# Mutating a nanobody against an HPt domain-containing protein

The target is an HPt domain-containing protein from Bdellovibrionota.

Target sequence: MLILIFTRSTPISSLKNIPEELLPLIPGYLENRSKELLELRSLVSSNDLEGIKKIGHKLAGNAGSYGLPELGAIGAKLEESVIMDNINSLLNEYESLLKNYQEDISKL

Starting nanobody, numbered sequentially along the chain: QVQLQESGGGLVQAGGSLRLSCAASGSVSSRAIWTWYRQAPGKQREWVATMYSGGNIRYASSVEGRFTLSRDNAKNTVYLQMNSLKPEDTAVYYCNLFQRLTSYWGQGTQVTVSS

Here is the predicted structure of the unmutated complex.
């Protein structure tokens, strides 16, 4: 009841900042982020903080232009992180965000 | 896994029509996103049309009004009806299925539009 009655035009909030012309590109972007997540997990297992920071920096820089600022925030946090347990938590959040974005874009 | 098979391409005169099909075998999610792309020789792959599972369909401006994307869920198949074809539509057309953060691609079907 509560989530859908008050406003019939409420957008899917996770997608509201995506420029319309970029919607067809989002599936490929998410797929590439999924591959990048696997790379990040490998970098964690090899204790490669510099590799993690580089990917974090790139993610922080590009996610906003696709209208996915929450992924950008993950990138910024990865860029600052030095403790592997904190990084692993961020990667779990990253995975959840990717799955949620895929769910939401699929429903359009 | 999923395999895609495109069909329906061929040679057609300008102003003519073709209907492309993309049939999926394997497990297709109710959340799948279907996309057609095309690629002419020596050019970058170009987005043509996308069908989302919620019912929205988007078209590239170069084909809007001429191409229609539809689906038959019972057959796990999408169709691209291409009307008023122009020589500029000449390309290999590729079907893409996106589900579970993964893309699946068909082999492509050639469309050639002669003047």
């Amino acid at each position: 009841m509560l989530i859908l009655i008050f406003t019939r035009s409420t957008p899917i909030s996770s997608l509201k900042n995506i420029p319309e012309e970029l919607l067809p590109l989002i599936p490929g972007y998410l797929e590439n982020r999924s591959k990048e997540l696997l790379e990040l997990r490998s970098l964690v297992s090899s204790n490669d903080l510099e590799g993690i920071k580089k990917i974090g920096h790139k993610l922080a820089g590009n996610a906003g232009s696709y209208g996915l600022p929450e992924l950008g925030a993950i990138g910024a946090k990865l860029e600052e992180s030095v403790i592997m347990d904190n990084i692993n938590s961020l990667l779990n959040e990253y995975e959840s965000l990717l799955k949620n974005y895929q769910e939401d874009i699929s429903k359009l | 896994q999923v395999q895609l098979q495109e069909s329906g391409g061929g040679l057609v005169q300008a102003g003519g029509s073709l209907r492309l099909s993309c049939a999926a075998s394997g497990s297709v999610s109710s959340r799948a996103i279907w996309t057609w792309y095309r690629q002419a020789p020596g050019k970058q792959r170009e987005w043509v049309a996308t069908m989302y599972s919620g019912g929205n369909i988007r078209y590239a401006s170069s084909v809007e009004g001429r191409f229609t994307l539809s689906r038959d869920n019972a057959k796990n198949t999408v169709y691209l009806q291409m009307n008023s074809l122009k020589p500029e539509d000449t390309a290999v057309y590729y079907c893409n299925l996106f589900q579970r953060l993964t893309s699946y691609w068909g082999q492509g079907t050639q469309v050639t539009v002669s003047s």

Every structure and effect described here comes from computational prediction, not measurement.

## 1. Ser53Tyr

Binder Ser53, in CDR2, hydrogen-bonds to the backbone of target Ser106 through its own backbone and side chain. Is Ser53Tyr predicted to strengthen or weaken binding?

It is predicted to weaken it greatly, and the starting design remains the incumbent. No reliable pose emerges, perhaps because a bulky ring cannot fit where the backbones approach so closely.

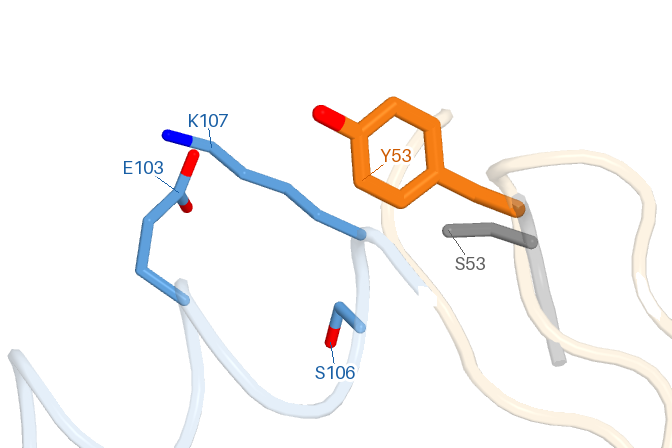
Ser53Tyr near target Glu103, Ser106 and Lys107, with the old side chain gray, the new one orange and target residues blue. In every panel, a dashed line is a polar contact in that particular model; the description keeps to bonds found in a majority of the models.

## 2. Tyr52Lys

Binder Tyr52, in CDR2, rests against target Ile105 and Leu108. Does Tyr52Lys bring stronger predicted binding than the incumbent's?

No, predicted binding weakens sharply. The variant cannot be placed with confidence. A charged, flexible lysine is probably a poor substitute for a ring against these hydrophobic residues.

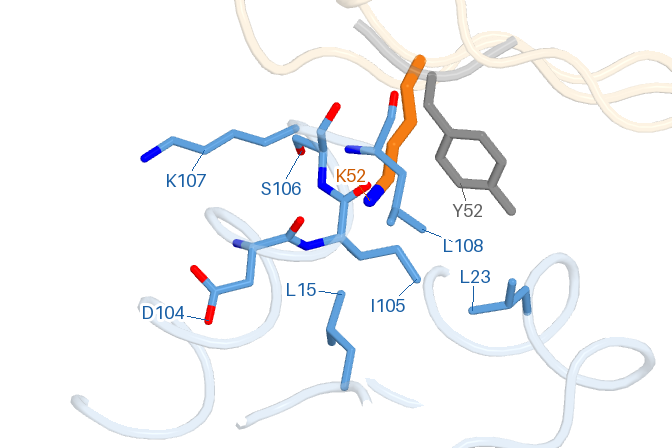
Tyr52Lys laid onto the earlier pose, near target Leu23, Ile105 and Leu108.

## 3. Arg58Tyr and Phe98Leu

Binder Arg58, in CDR2, forms a salt bridge with target Glu20, while Phe98, in CDR3, contacts target Pro27, Glu31 and Gln102. Is Arg58Tyr with Phe98Leu positive, negative or null for predicted affinity?

Strongly negative, most likely, with no dependable pose. Losing either the charge pair or the broad ring at 98 could be responsible.

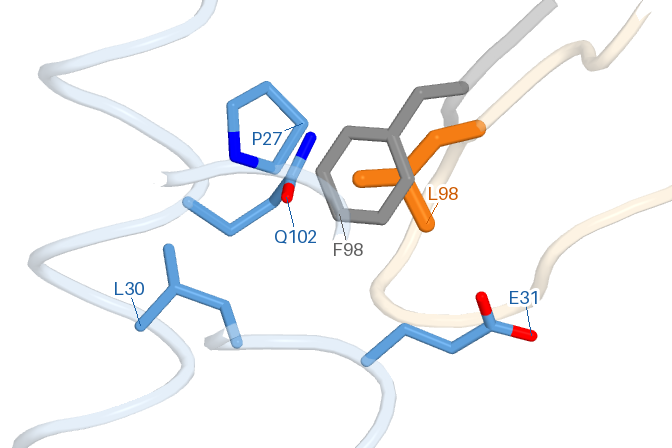
Phe98Leu beside target Pro27, Leu30, Glu31 and Gln102.

## 4. Leu101Ser and Ser103Gly

In CDR3, binder Leu101 nestles among target Leu30, Ser34, Leu98 and Gln102, and binder Ser103 hydrogen-bonds to target Glu31. What is the expected binding consequence of Leu101Ser with Ser103Gly?

Much reduced binding is expected, and the binder's placement is uncertain. The variant gives up both a hydrophobic side chain and a bonding hydroxyl, and either loss may matter.

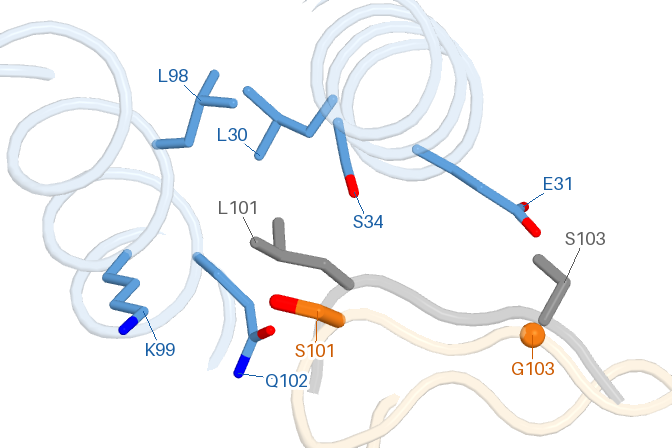
Leu101Ser and Ser103Gly laid onto the earlier pose, near target Leu30, Glu31, Leu98 and Gln102.

## 5. Gly54Glu

Binder Gly54, in CDR2, makes backbone hydrogen bonds with target Ser106 and Leu108. True or false: Gly54Glu changes predicted binding very little.

True, so the incumbent stays. Glu54 leans on target Lys107, and binder Tyr52 and Ser53 gain packing against target Ser106. However, the glycine's backbone bonds disappear, as do those from binder Arg31 to target Ser106 and binder Asn56 to target Leu108. The gains and losses seem to cancel.

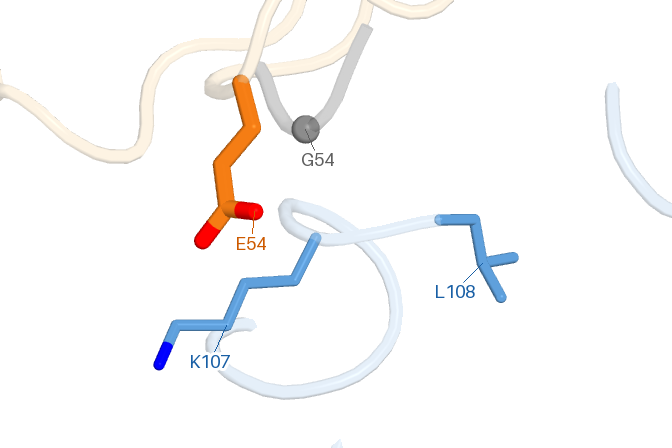
Gly54Glu beside target Lys107 and Leu108.

## 6. Leu101Glu and Thr102Val

Binder Leu101 lies against a patch that includes target Leu30 and Leu98, while its CDR3 neighbor Thr102 only grazes target Glu31. Is Leu101Glu with Thr102Val predicted to strengthen or weaken binding?

It is predicted to weaken it severely, leaving no trustworthy pose. A carboxylate among leucines and near target Glu31 is a plausible cause, though the valine may contribute.

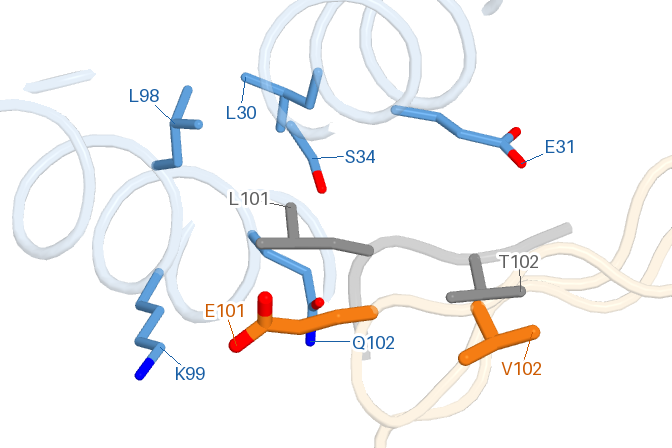
Leu101Glu and Thr102Val laid onto the earlier pose, near target Leu30, Glu31 and Leu98.

## 7. Arg58Lys

Binder Arg58 contacts target Glu20 and pairs with its charge. Does Arg58Lys bring stronger predicted binding than the incumbent's?

Yes, stronger binding is predicted, and this variant becomes the incumbent. Lys58 keeps the salt bridge and also touches target Leu23 and Pro24. Its slimmer side chain may settle more easily against these nonpolar residues while supplying the same charge.

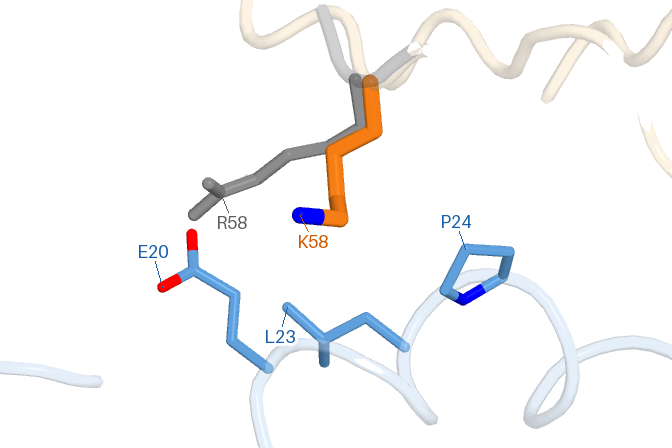
Arg58Lys beside target Glu20, Leu23 and Pro24.

## 8. Gly54Arg

In the new incumbent, binder Gly54 bonds backbone to backbone with target Ser106. Is Gly54Arg positive, negative or null for predicted affinity?

Very negative, most likely, and no convincing pose forms. Glutamate was tolerated here in the starting design, so simply having a side chain is an unlikely explanation. Repulsion from target Lys107 or arginine's greater size would fit both results.

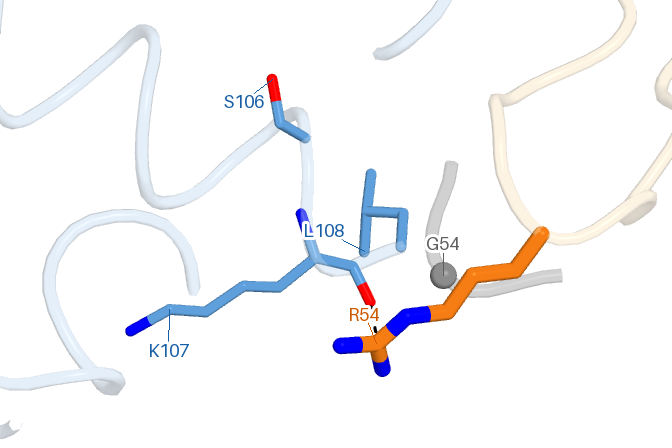
Gly54Arg beside target Ser106, Lys107 and Leu108.

## 9. Gly55Val and Ser103Arg

Binder Gly55, in CDR2, just brushes target Leu108, and binder Ser103 hydrogen-bonds to target Glu31. What do Gly55Val and Ser103Arg together mean for modelled binding?

Modelled binding is greatly reduced, with no pose firm enough to interpret. A branched valine might strain the glycine-rich turn, but this variant alone cannot assign the blame.

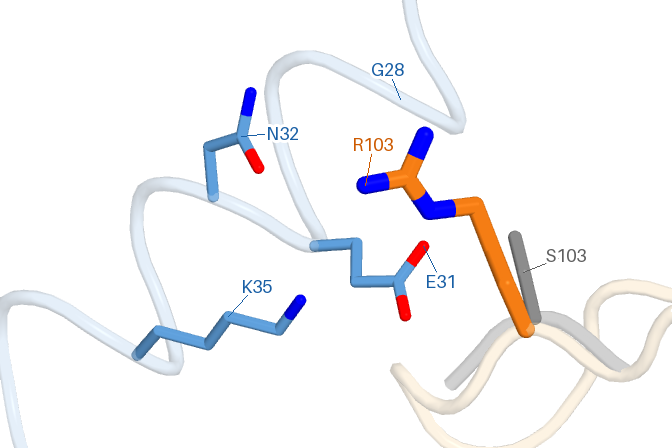
Ser103Arg laid onto the earlier pose, near target Gly28, Glu31, Asn32 and Lys35.

## 10. Ile33Ser

Binder Ile33, in CDR1, sits against target Pro27, Ile105 and Ser106. True or false: Ile33Ser leaves predicted binding close to the incumbent's.

False; predicted binding deteriorates badly, and the complex has no reliable arrangement. Small, polar serine probably cannot fill the largely nonpolar space that isoleucine occupies.

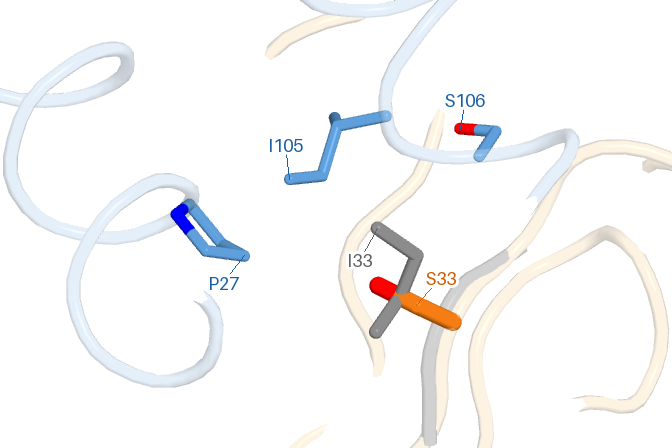
Ile33Ser laid onto the earlier pose, near target Pro27, Ile105 and Ser106.

## 11. Gly54Asn and Ser103Pro

Binder Gly54 bonds to the backbone of target Ser106, and binder Ser103 holds target Glu31 through backbone and hydroxyl. Is Gly54Asn with Ser103Pro predicted to strengthen or weaken binding?

It is predicted to weaken it greatly, and the pose is unresolved. Proline has neither a backbone NH nor a hydroxyl to offer Glu31, which could explain the loss, although asparagine may also disturb CDR2.

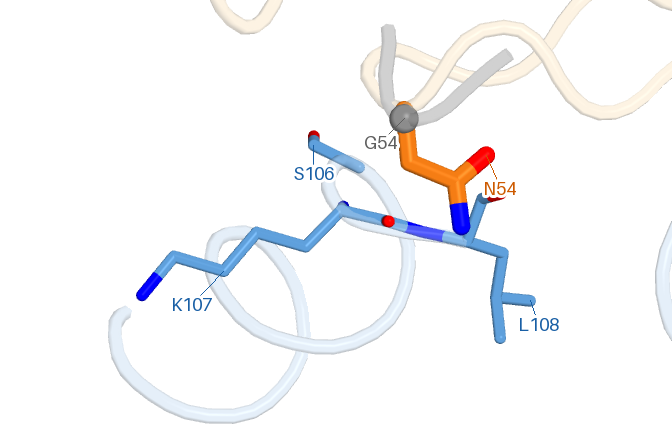
Gly54Asn laid onto the earlier pose, near target Ser106, Lys107 and Leu108.

## 12. Ser53Gly and Ser103Arg

Binder Ser53 hydrogen-bonds to the backbone of target Ser106, and binder Ser103 to target Glu31. Does Ser53Gly with Ser103Arg bring stronger predicted binding than the incumbent's?

Yes, predicted binding strengthens, and both mutations join Lys58 in the incumbent. Gly53 retains the backbone bond to Ser106. Arg103 keeps its backbone bond to Glu31, adds a salt bridge, and lies against both Glu31 and target Gly28. Meanwhile, binder Arg31 loses its salt bridge with target Glu103, and binder Phe98 parts from Glu31.

The new charge pair or a more flexible turn could explain the gain. Since arginine is acceptable at 103 here, Gly55Val becomes the likelier culprit in variant 9.

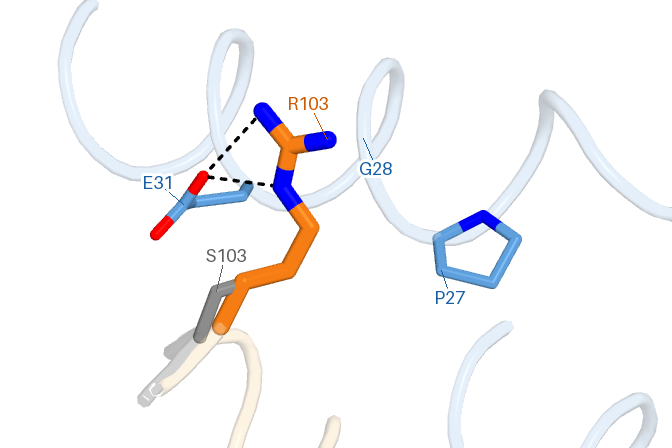
Ser103Arg beside target Pro27, Gly28 and Glu31.

## 13. Leu101Asn and Thr102His

Binder Leu101 now contacts target Ser34, Leu98 and Gln102, while binder Thr102 skims target Glu31. Is Leu101Asn with Thr102His positive, negative or null for predicted affinity?

Negative, most likely. The binder shifts: Asn101 meets Glu31 instead, His102 finds no steady partner, and binder Ile33 leaves target Ile105. Framework Trp47 gains contact with target Glu20 and Glu21, apparently without compensating. A polar residue at 101 again accompanies a loss, suggesting that leucine anchors the loop, although it is not mutated alone.

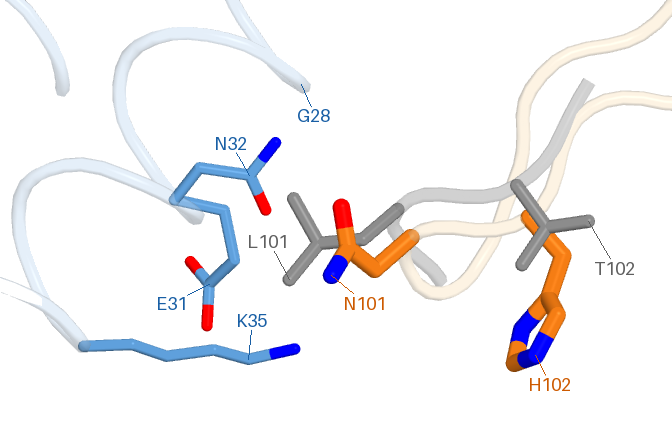
Leu101Asn and Thr102His near target Gly28, Glu31, Asn32 and Lys35, with the old binder laid onto the new pose.

## 14. Asn56Lys

Binder Asn56, in CDR2, rests on target Leu108 and shares a backbone hydrogen bond with it. What is the expected binding consequence of Asn56Lys?

Enhanced binding is expected, and the variant becomes the incumbent. Lys56 preserves those contacts and forms a salt bridge with target Glu20, while binder Lys58 regains contact with target Leu23. The benefit probably comes from a long, positive side chain reaching Glu20 without disrupting the backbone pairing.

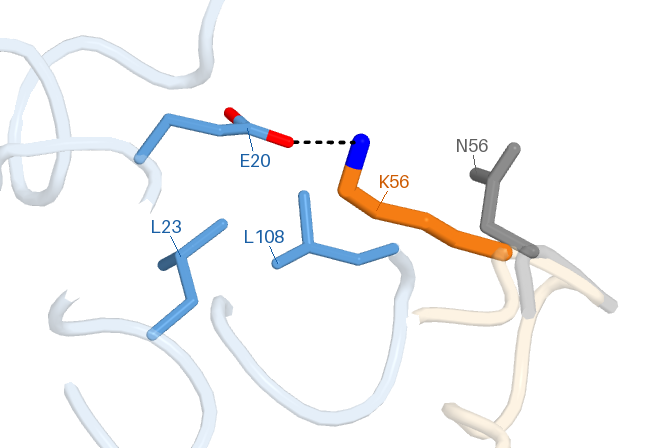
Asn56Lys beside target Glu20, Leu23 and Leu108.

## 15. Tyr52Phe

Binder Tyr52 now fits against target Leu23, Ile105 and Leu108, and its hydroxyl bonds to the Leu23 backbone. True or false: Tyr52Phe changes predicted binding very little.

True, and the incumbent keeps its tyrosine. Phe52 touches the same residues without the hydrogen bond, which suggests that the ring does most of the work.

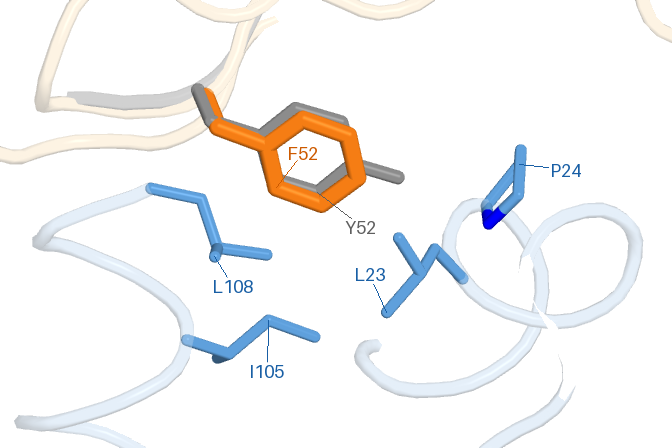
Tyr52Phe among target Leu23, Pro24, Ile105 and Leu108.

## 16. Tyr52Val

The ring of binder Tyr52 spans target Leu23, Ile105 and Leu108. Is Tyr52Val predicted to strengthen or weaken binding?

It is predicted to weaken it sharply. Val52 contacts target Leu23, Ser106 and Leu108 but misses Ile105. Binder Ile33 also loses Ile105 and Ser106, and binder Gly54 loses its backbone bond to Leu108. Despite new contacts elsewhere, valine seems too short to support this hydrophobic cluster.

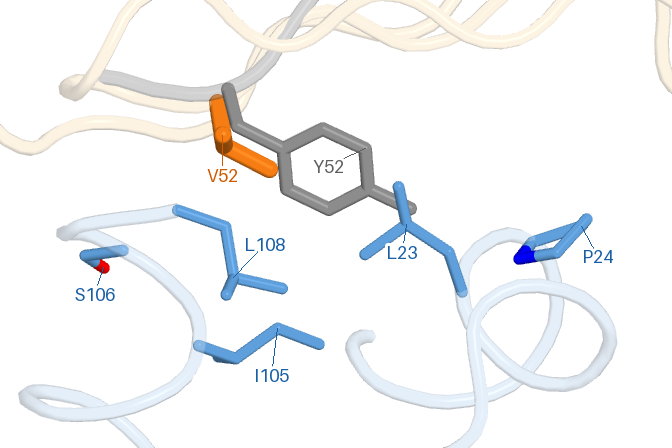
Tyr52Val among target Leu23, Ile105, Ser106 and Leu108.

## 17. Tyr52Gly

Tyr52Gly removes the binder side chain lying between target Leu23, Ile105 and Leu108. Does it bring stronger predicted binding than the incumbent's?

No, predicted binding is far weaker. Gly52 scarcely reaches Leu23 and Leu108, and binder Lys58 loses both Leu23 and its salt bridge with target Glu20. Binder Thr50 picks up contact with Leu23, but probably cannot fill the gap left by the ring.

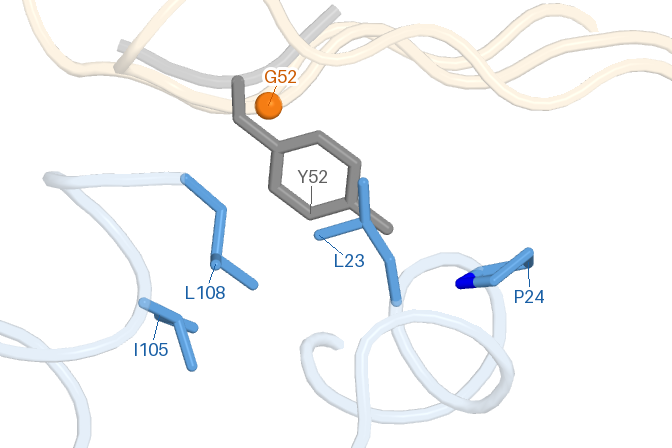
Tyr52Gly near target Leu23, Pro24, Ile105 and Leu108.

## 18. Arg31Ile and Arg103Ser

Binder Arg31, in CDR1, bonds through its backbone to target Ser106. Binder Arg103 touches target Gly28 and forms a salt bridge with target Glu31. Is Arg31Ile with Arg103Ser positive, negative or null for predicted affinity?

Null, most likely, so neither mutation is kept. Ile31 lies against target Ser106 and Lys107, while Ser103 hydrogen-bonds to Glu31 through backbone and hydroxyl. Either the salt bridge adds little over serine's bond, or the new packing offsets its loss.

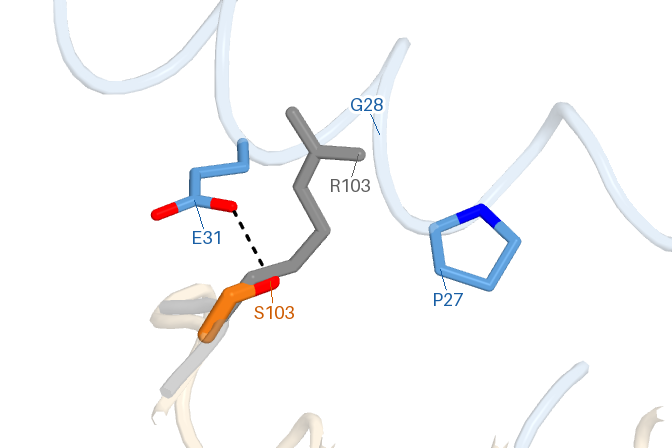
Arg103Ser beside target Pro27, Gly28 and Glu31.

## 19. Phe98Glu

Binder Phe98 now presses against target Pro27, Leu30 and Gln102. What does Phe98Glu mean for modelled binding?

Modelled binding is much reduced, and no credible pose remains. The likely cause is trading a ring for a negative charge on a largely nonpolar surface close to target Glu31.

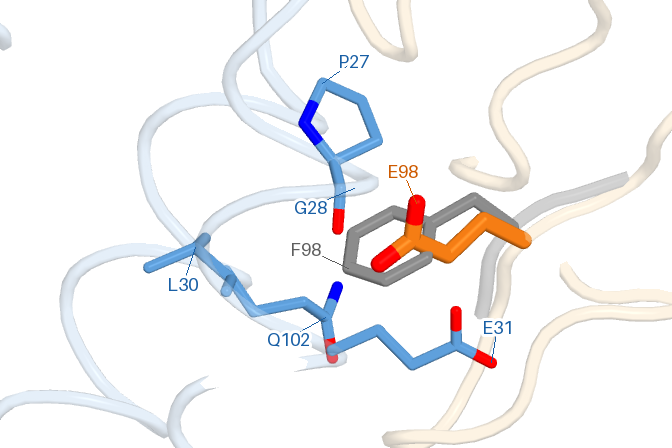
Phe98Glu laid onto the earlier pose, near target Pro27, Leu30, Glu31 and Gln102.

## What this target wants from a binder

The best design is variant 14, which carries Ser53Gly, Asn56Lys, Arg58Lys and Ser103Arg. Its interface is confidently modelled, and its predicted binding is far better than the starting nanobody's.

Final sequence: QVQLQESGGGLVQAGGSLRLSCAASGSVSSRAIWTWYRQAPGKQREWVATMYGGGKIKYASSVEGRFTLSRDNAKNTVYLQMNSLKPEDTAVYYCNLFQRLTRYWGQGTQVTVSS

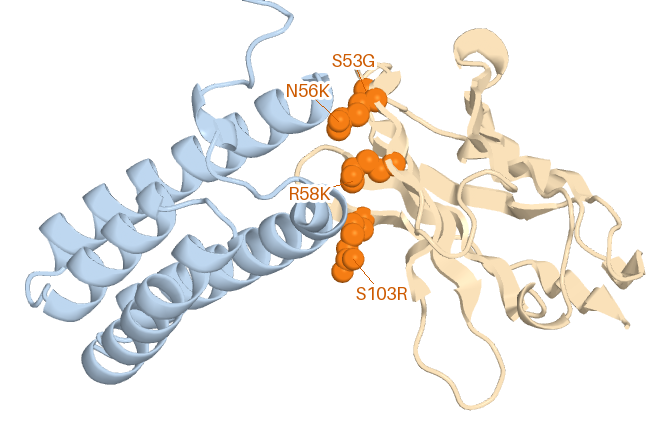
The final complex, with the target pale blue, the binder pale orange and side chains that differ from the start as orange spheres.

The predictions favor a hydrophobic center. This means an aromatic ring, tyrosine or phenylalanine, at binder position 52 against target Leu23, Ile105 and Leu108, with binder Ile33 against target Pro27 and Ile105 and binder Phe98 against target Pro27 and Leu30. Binder Leu101 also appears to suit target Leu98 and Gln102, though that evidence comes only from paired mutations.

Around this center, they favor lysines at binder positions 56 and 58 facing target Glu20, and a compact, glycine-rich turn at 53 to 55 that pairs with the backbone of target Ser106 and Leu108. At binder position 103, either arginine or serine can engage target Glu31 through both backbone and side chain.

They disfavor small residues or lysine at binder position 52, serine at 33, glutamate at 98, a bulky ring at 53 and arginine at 54. Polar residues at 101, valine at 55 and proline at 103 also look best avoided, with less certainty because each comes with another mutation.